The starting design is a 121-residue nanobody (VHH) directed at a helix-turn-helix transcriptional regulator from Listeria, and it has no reliably predicted way of sitting on that target. All structures and binding outcomes here are computed, with no measured affinities behind them.

The target sequence, which may be one domain of the protein, is: MNKELMNLVGERKYTEIAKNLSISANYFGLIVTGKRTPSLEVAKEISDYFNSTVEELFFNHKSDEKTQKLTKIGGM

The starting nanobody is: EVQLVESGGGLVQPGGSLRLSCAASGRTSSFNNVGWFRQAPGKGRELVASIRISSGSTYYPDSVEGRFTISRDNAKRMVYLQMNSLRAEDTAVYYCAADLRIAGDDYEVYWGQGTQVTVSS

Predicted complex (target, then binder):
């Protein structure tokens, strides 16, 4: 679960946001729930859309280990 | 496991040049994109250059277009950022990052620890 991204989404529909990002609503929902990690290109697009940064949304939280675990280093 | 280590940062005068290096180890043959991000004091990380490994296609934002060039040496597992015509606003910590596709549209992203670039008179 990506809490920072979920908070930025708020009440907005995934379909509306995903349309502006040129990705599917299902894929965007998987990113928000932490079930998928986007490529650097998509992560930047999401961050720009919310006037935020890749670090804040995907890399460097207070729960930084969660964001790093979502991006994973090495195999599992 | 993938590791990225940046080097080549330092102090340089406005108008000067620096070349940053990113050394990669581990499963680097699966890299999809490699990019350079920078983080100025009080700001978030912004992308300043990327290269798609399969095609060699590059991207630069307007703020660095014509001044920065990303390149790669796959045999040495190296990616470089040539920075020319440096300005004070280019002062930042520069990070190398790489993504790997693990399944479908799911990726892993790896970051280095950063190298400081300071452009000052």
């Amino acid at each position: 679960m990506n809490k920072e991204l979920m908070n930025l989404v708020g009440e907005r529909k995934y379909t509306e946001i995903a349309k502006n990002l040129s990705i599917s609503a299902n894929y965007f929902g998987l990113i928000v729930t932490g079930k998928r990690t986007p490529s650097l290109e998509v992560a930047k697009e999401i961050s720009d859309y919310f006037n935020s940064t890749v670090e804040e949304l995907f890399f460097n939280h207070k729960s930084d280990e969660k964001t790093q675990k979502l991006t994973k280093i090495g195999g599992m | 496991e993938v590791q990225l280590v940046e080097s080549g940062g330092g102090l340089v005068q406005p108008g000067g040049s620096l070349r940053l290096s990113c050394a990669a180890s581990g499963r680097t043959s699966s890299f999809n994109n490699v990019g350079w991000f920078r983080q100025a004091p009080g700001k978030g990380r912004e992308l300043v250059a990327s290269i798609r490994i399969s095609s060699g296609s590059t991207y630069y934002p307007d703020s660095v277009e014509g001044r920065f060039t990303i390149s790669r040496d796959n045999a040495k597992r190296m990616v470089y950022l040539q920075m020319n015509s440096l300005r004070a606003e280019d002062t930042a910590v520069y990070y190398c990052a790489a993504d790997l596709r693990i399944a479908g549209d799911d990726y892993e992203v790896y970051w280095g620890q950063g190298t400081q670039v300071t452009v000052s008179s």

Positions run sequentially along each chain and follow no antibody numbering scheme. Each candidate carries one or two substitutions made in the incumbent, the best binder so far.

## Candidate 1: position 106

D to A at position 106, in CDR3, is annotated as affinity-reducing in the prediction. The substitution trades a carboxylate for a methyl group, but neither design docks convincingly, so contacts cannot explain the loss. The starting design remains the incumbent.

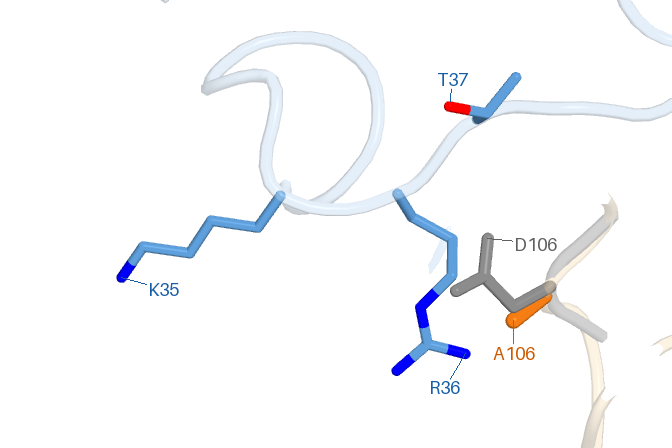
D to A at position 106, with the old side chain in gray, the new one in orange and target K35, R36 and T37 in blue. Throughout, dashed lines are the polar contacts of just the one model drawn; a bond that most other predictions lack is treated as absent in the text.

## Candidate 2: positions 52 and 106

This variant pairs R to N at position 52, in CDR2, with D to M at position 106, and the computed verdict is destabilizing for binding. Two charged side chains become neutral. The placement stays uncertain, neither substitution can be blamed individually, and both are dropped.

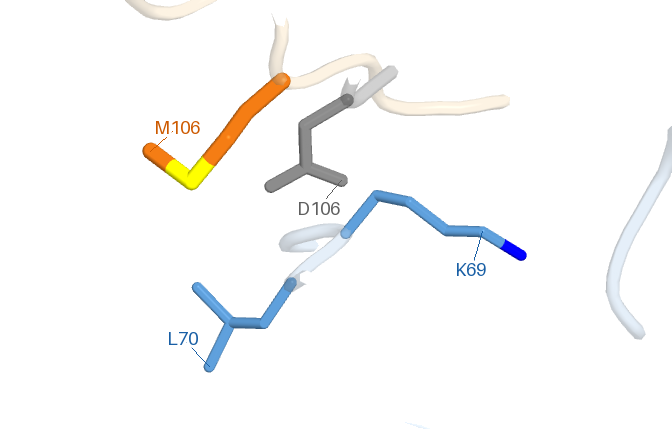
D to M at position 106 near target K69 and L70, with the old binder laid onto the new pose.

## Candidate 3: positions 27 and 97

Following R to K at position 27, in CDR1, and A to R at position 97, in CDR3, predicted affinity decreases relative to the incumbent. One substitution preserves a positive charge and the other adds one. There is still no dependable interface to interpret, and the starting design stays.

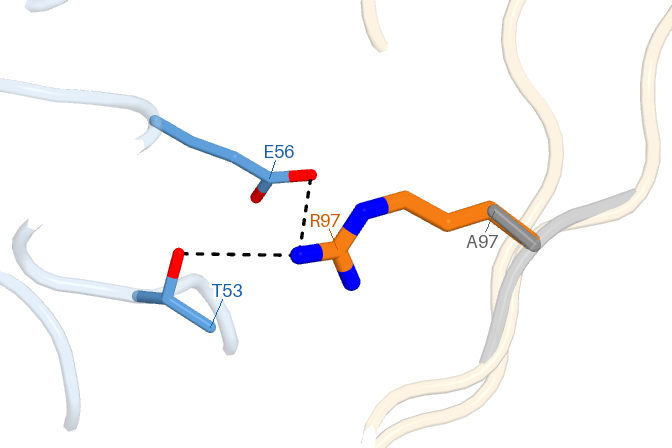
A to R at position 97 near target T53 and E56, with the old binder laid onto the new pose.

## Candidate 4: positions 31 and 107

As far as modelled binding goes, F to I at position 31 together with Y to F at position 107 is beneficial. A well-defined pose appears. In CDR3, F107 forms a backbone-to-backbone hydrogen bond with target T37 and rests against target P38 and S39, all in a loop. I31, in CDR1, makes no consistent contact.

Losing the tyrosine hydroxyl may let the ring settle against this loop without burying a polar group. However, I31 could help indirectly, and the two effects are not separated. Both substitutions pass into the new incumbent.

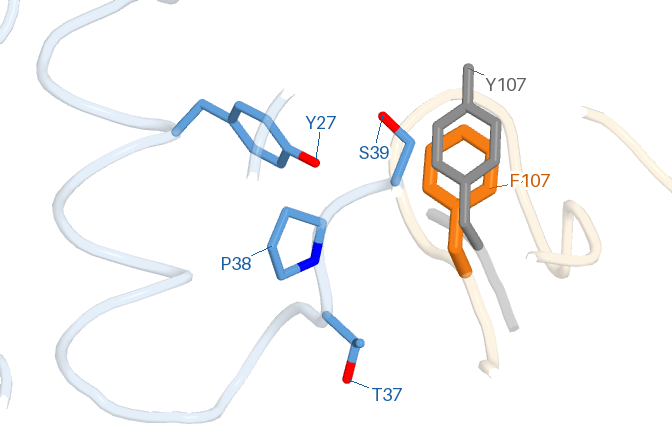
Y to F at position 107, with target Y27, T37, P38 and S39.

## Candidate 5: positions 32 and 99

The calculations indicate that N to S at position 32, with D to F at position 99, strongly disfavors complex formation. In the incumbent, N32 of CDR1 only grazes target S39, while D99 of CDR3 lies against target S39 and L40 and hydrogen-bonds to the L40 backbone. A phenyl ring cannot make that bond and needs more room, which may be why the pose becomes uncertain, although S32 could contribute. Neither is kept.

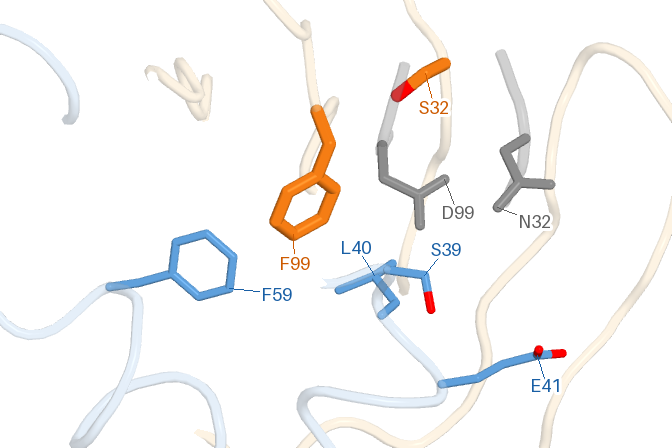
D to F at position 99 and N to S at position 32, with target S39, L40, E41 and F59.

## Candidate 6: position 97

A to L at position 97 is annotated as strongly affinity-enhancing in the prediction. A97 only brushes target L40, whereas L97 packs against target F59. The longer aliphatic side chain plausibly covers hydrophobic surface that alanine cannot reach.

The gain comes despite losses elsewhere: binder F37 and D99 stop packing against target L40, and the backbone of binder R45 gives up a hydrogen bond to target E55. L97 joins the incumbent.

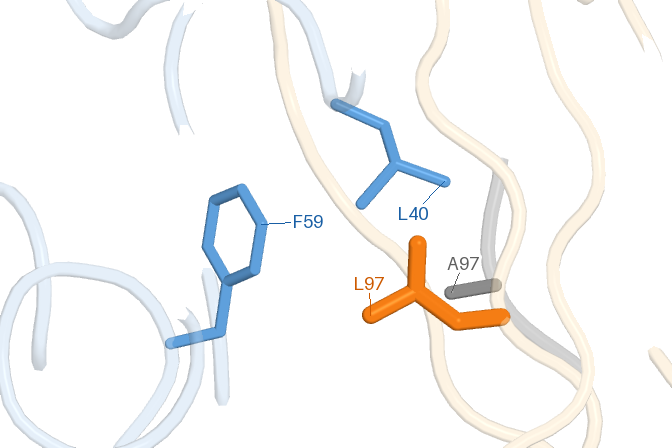
A to L at position 97, with target L40 and F59.

## Candidate 7: position 106

For D to S at position 106, the computed verdict is strongly destabilizing for binding. D106 lies against target R36 and hydrogen-bonds to the backbone of target T37. S106 hardly reaches either, and the pose shifts. Serine can form hydrogen bonds, but it seems to lack the reach or negative charge that suits this spot beside an arginine. D106 stays.

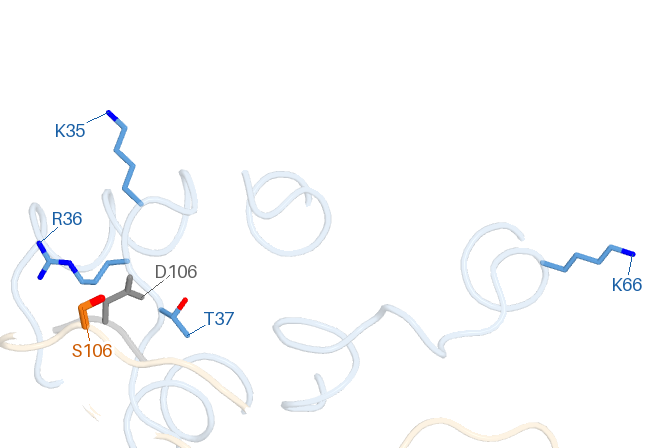
D to S at position 106, with target K35, R36, T37 and K66.

## Candidate 8: positions 99 and 105

After D to S at position 99 and D to F at position 105, predicted affinity falls far below the incumbent's. The candidate has no trustworthy pose. It removes both the carboxylate that bonds to the target L40 backbone and that of D105, a CDR3 residue that forms a salt bridge with target R36. Either loss, or the bulk of the new ring, could be responsible, and the pair is discarded.

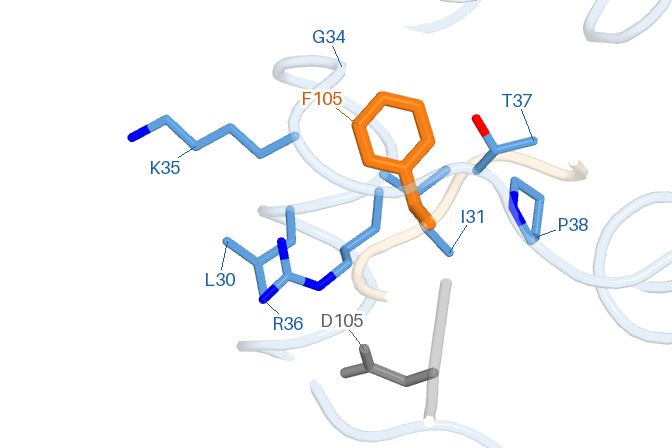
D to F at position 105, with the variant laid onto the earlier pose near target residues including L30, I31 and R36.

## Candidate 9: position 105

As far as predicted binding goes, D to N at position 105 is about neutral. Like aspartate, N105 packs against target Y27 and hydrogen-bonds to it through the binder backbone. The salt bridge to target R36 becomes a hydrogen bond, suggesting that a similarly shaped polar group can serve without the charge. The incumbent keeps D105.

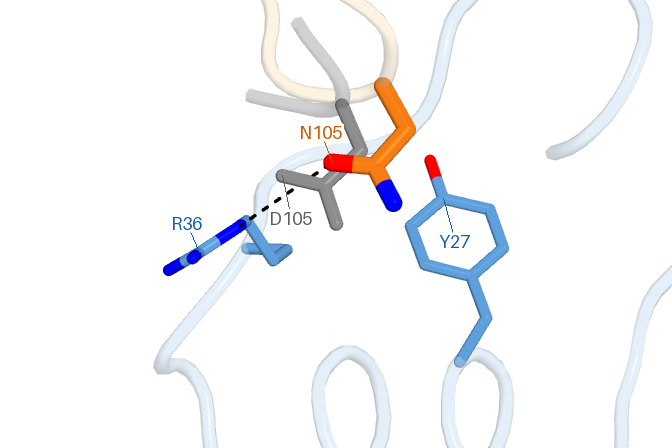
D to N at position 105, with target Y27 and R36.

## Candidate 10: position 107

The calculations indicate that F to I at position 107 disfavors complex formation. I107 still contacts target P38 and S39, but the backbone hydrogen bond with target T37 disappears and the pose shifts. Binder D106 loses its hold on target R36 and T37, and binder N33 leaves target E41.

New contacts, from binder F37 to target F59 and from the binder R45 backbone to target N60, do not compensate. The side chain at 107 apparently helps align the neighboring backbone, so a change of shape is felt well beyond it. F107 stays.

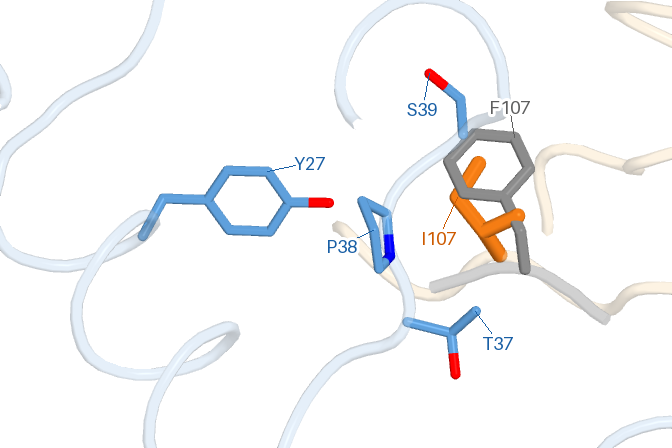
F to I at position 107, with target Y27, T37, P38 and S39.

## Candidate 11: position 102

I to L at position 102 is annotated as roughly affinity-neutral in the prediction. Although this position is in CDR3, neither isomer makes a lasting contact with the target, which fits the lack of effect. The incumbent is unchanged.

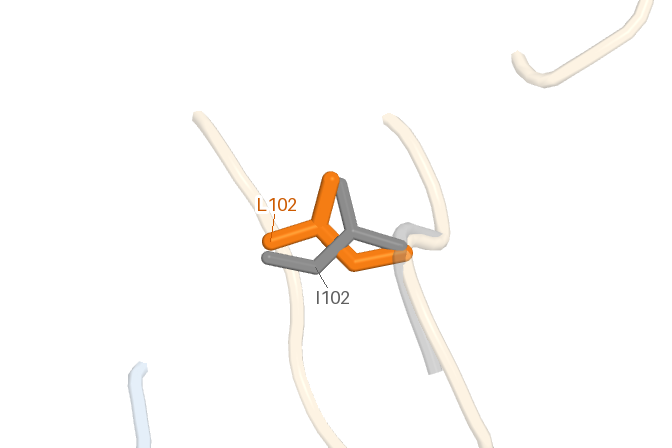
I to L at position 102, with no target residue close enough to be drawn.

## Candidate 12: positions 52 and 99

This variant combines R to K at position 52 with D to T at position 99, and the computed verdict is strongly destabilizing for binding. The pose is no longer well defined. In the incumbent, R52 forms a salt bridge with target E41; lysine keeps the charge but changes the reach and geometry. Threonine may be a poor replacement for the carboxylate at the target L40 backbone. Their shares of the loss are unknown, and both are dropped.

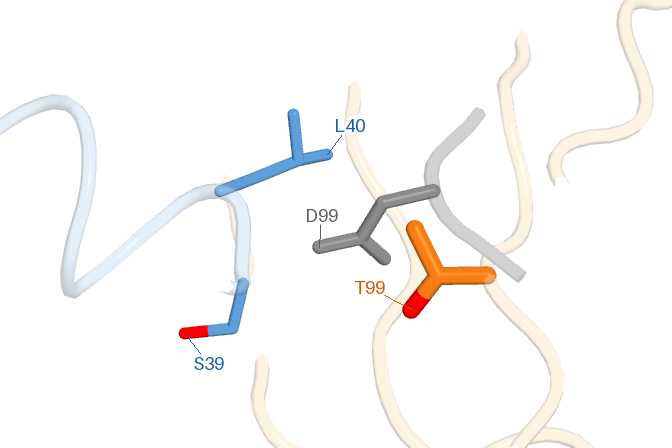
D to T at position 99, with target S39 and L40.

## Candidate 13: position 59

Following Y to N at position 59, in CDR2, predicted affinity is approximately maintained. Binder Y59 packs against target K44 and hydrogen-bonds to it, while N59 has no persistent contact. An interaction can therefore look convincing and apparently add little. The incumbent retains Y59.

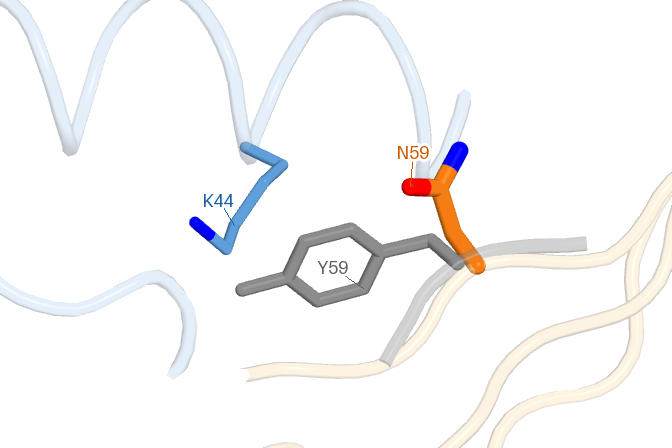
Y to N at position 59, with target K44.

## Candidate 14: positions 99 and 106

For modelled binding, D to S at position 99 with D to G at position 106 is highly detrimental. The side chains that bond to the target backbone at L40 and T37 are both removed, and no reliable placement remains. Glycine may also loosen CDR3. The pair does not reveal the cost of each substitution, and neither is carried forward.

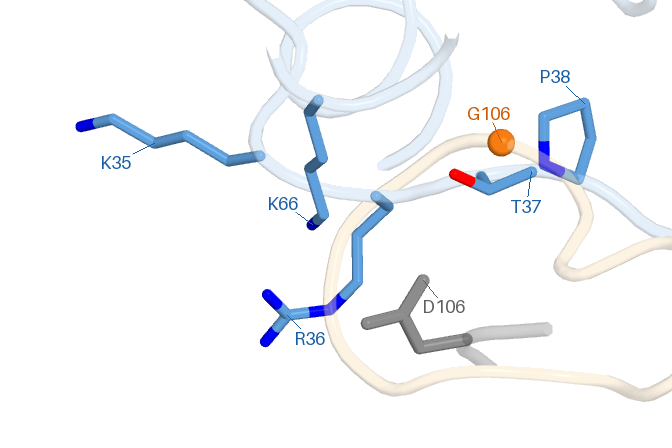
D to G at position 106, with the variant laid onto the earlier pose near target K35, R36, T37, P38 and K66.

## Candidate 15: position 107

The calculations indicate that F to V at position 107 strongly disfavors complex formation. V107 touches target T37 and S39 but lacks phenylalanine's backbone bond to T37 and its packing against P38. As the pose shifts, binder D105 loses its salt bridge to target R36, and binder N33 and V109 leave target E41 and F59, respectively.

Framework residues F37, R45 and W111 gain contacts with target F59, N60 and I73, respectively, without rescuing the candidate. Valine branches close to the backbone as isoleucine does and is smaller still, so it probably fills the ring's place even less well. F107 is retained.

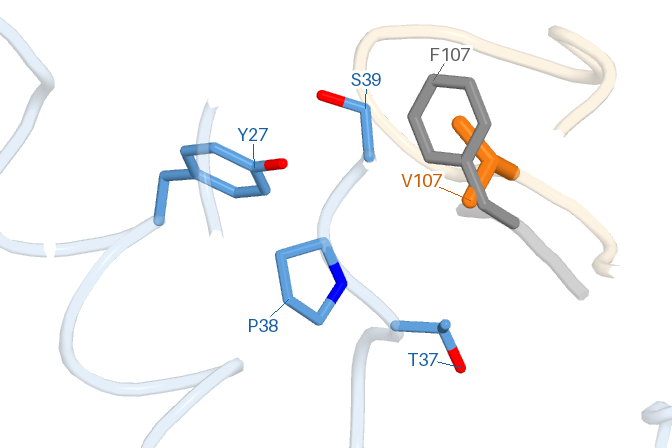
F to V at position 107, with target Y27, T37, P38 and S39.

## Candidate 16: positions 59 and 106

Y to G at position 59 with D to G at position 106 is annotated as strongly affinity-reducing in the prediction. G59 loses contact with target K44, and G106 only skims target R36 and T37, without the hydrogen bond. The pose shifts, bringing binder F37 against target L40.

Since N59 gives up the K44 contact at little cost, position 106 is the likelier cause, though glycine at 59 could carry its own penalty. Both are dropped.

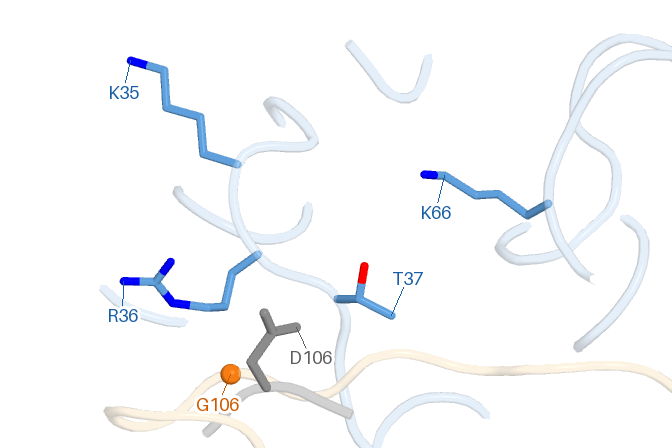
D to G at position 106, with target K35, R36, T37 and K66.

## Candidate 17: position 107

For F to W at position 107, the computed verdict is strongly destabilizing for binding. Phenylalanine's fit along target T37, P38 and S39 gives way to an uncertain pose, leaving no new contacts to inspect. The indole may simply be too large. Alongside the isoleucine and valine results, this suggests a need for a flat ring of limited size, and F107 stays.

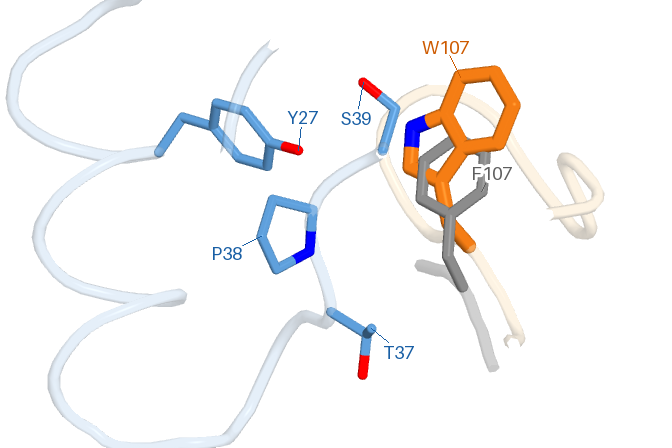
F to W at position 107, with target Y27, T37, P38 and S39.

## Candidate 18: position 109

Following V to Y at position 109, in CDR3, predicted affinity increases over the incumbent's. V109 packs only against target F59. Y109 keeps that contact, extends to target T37 and P38, and hydrogen-bonds to the P38 backbone. Tyrosine plausibly suits this spot because its ring covers nonpolar surface while its hydroxyl can reach a backbone partner.

The pose adjusts: binder F37 now packs against target L40 and F59, while binder D99 stops packing against target S39 but keeps its hydrogen bond. Y109 is carried forward.

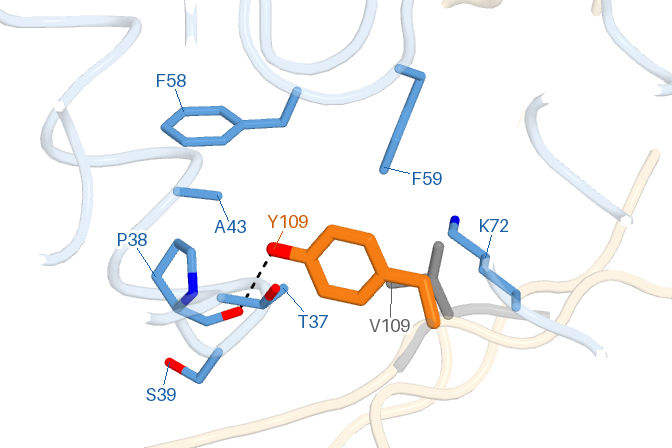
V to Y at position 109, with target residues including T37, P38, S39 and F59.

## The resulting design

Candidate 18 is the best design overall: EVQLVESGGGLVQPGGSLRLSCAASGRTSSINNVGWFRQAPGKGRELVASIRISSGSTYYPDSVEGRFTISRDNAKRMVYLQMNSLRAEDTAVYYCLADLRIAGDDFEYYWGQGTQVTVSS

It carries F to I at position 31, A to L at position 97, Y to F at position 107 and V to Y at position 109. Its predicted binding is far better than that of the starting design, and its interface is modelled with confidence.

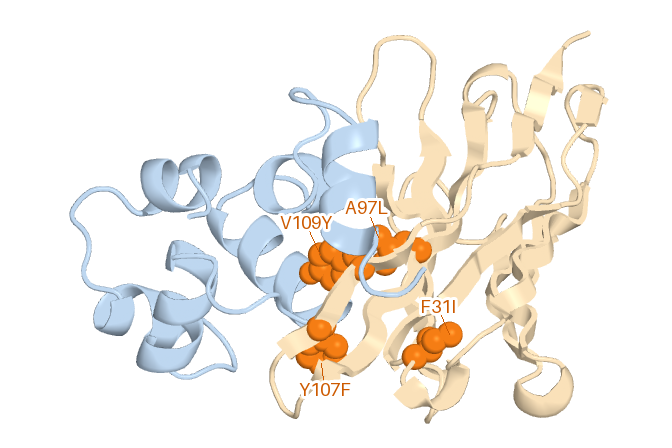
The whole final complex, with the target in pale blue, the binder in pale orange and the side chains that differ from the start as orange spheres.

## What the target wants from a binder

The predictions favor a CDR3 that hydrogen-bonds to the target backbone from T37 to L40. Binder D106 and F107 engage T37, Y109 engages P38, and D99 engages L40. Aspartate is preferred at 106, where serine alone is very costly. It also appears preferable at 99, although every replacement there comes with a second substitution. At 107, phenylalanine does better than isoleucine, valine or tryptophan.

They also favor hydrophobic cover for target F59, with leucine at 97 and tyrosine at 109, joined by framework F37 and W111. Nearby, binder N33 rests against target L40 and E41, R52 pairs with target E41, and L47 meets target K44, but none of these three is tested alone. There is more freedom at binder position 105, which accepts asparagine, at 102, which accepts leucine, and at 59, whose contact seems dispensable.

On these predictions, the changes to avoid are removing the carboxylates at 99 and 106 and replacing the phenyl ring at 107 with a branched or bulkier side chain. New framework contacts are not expected to make up for a weakened grip on the target loop.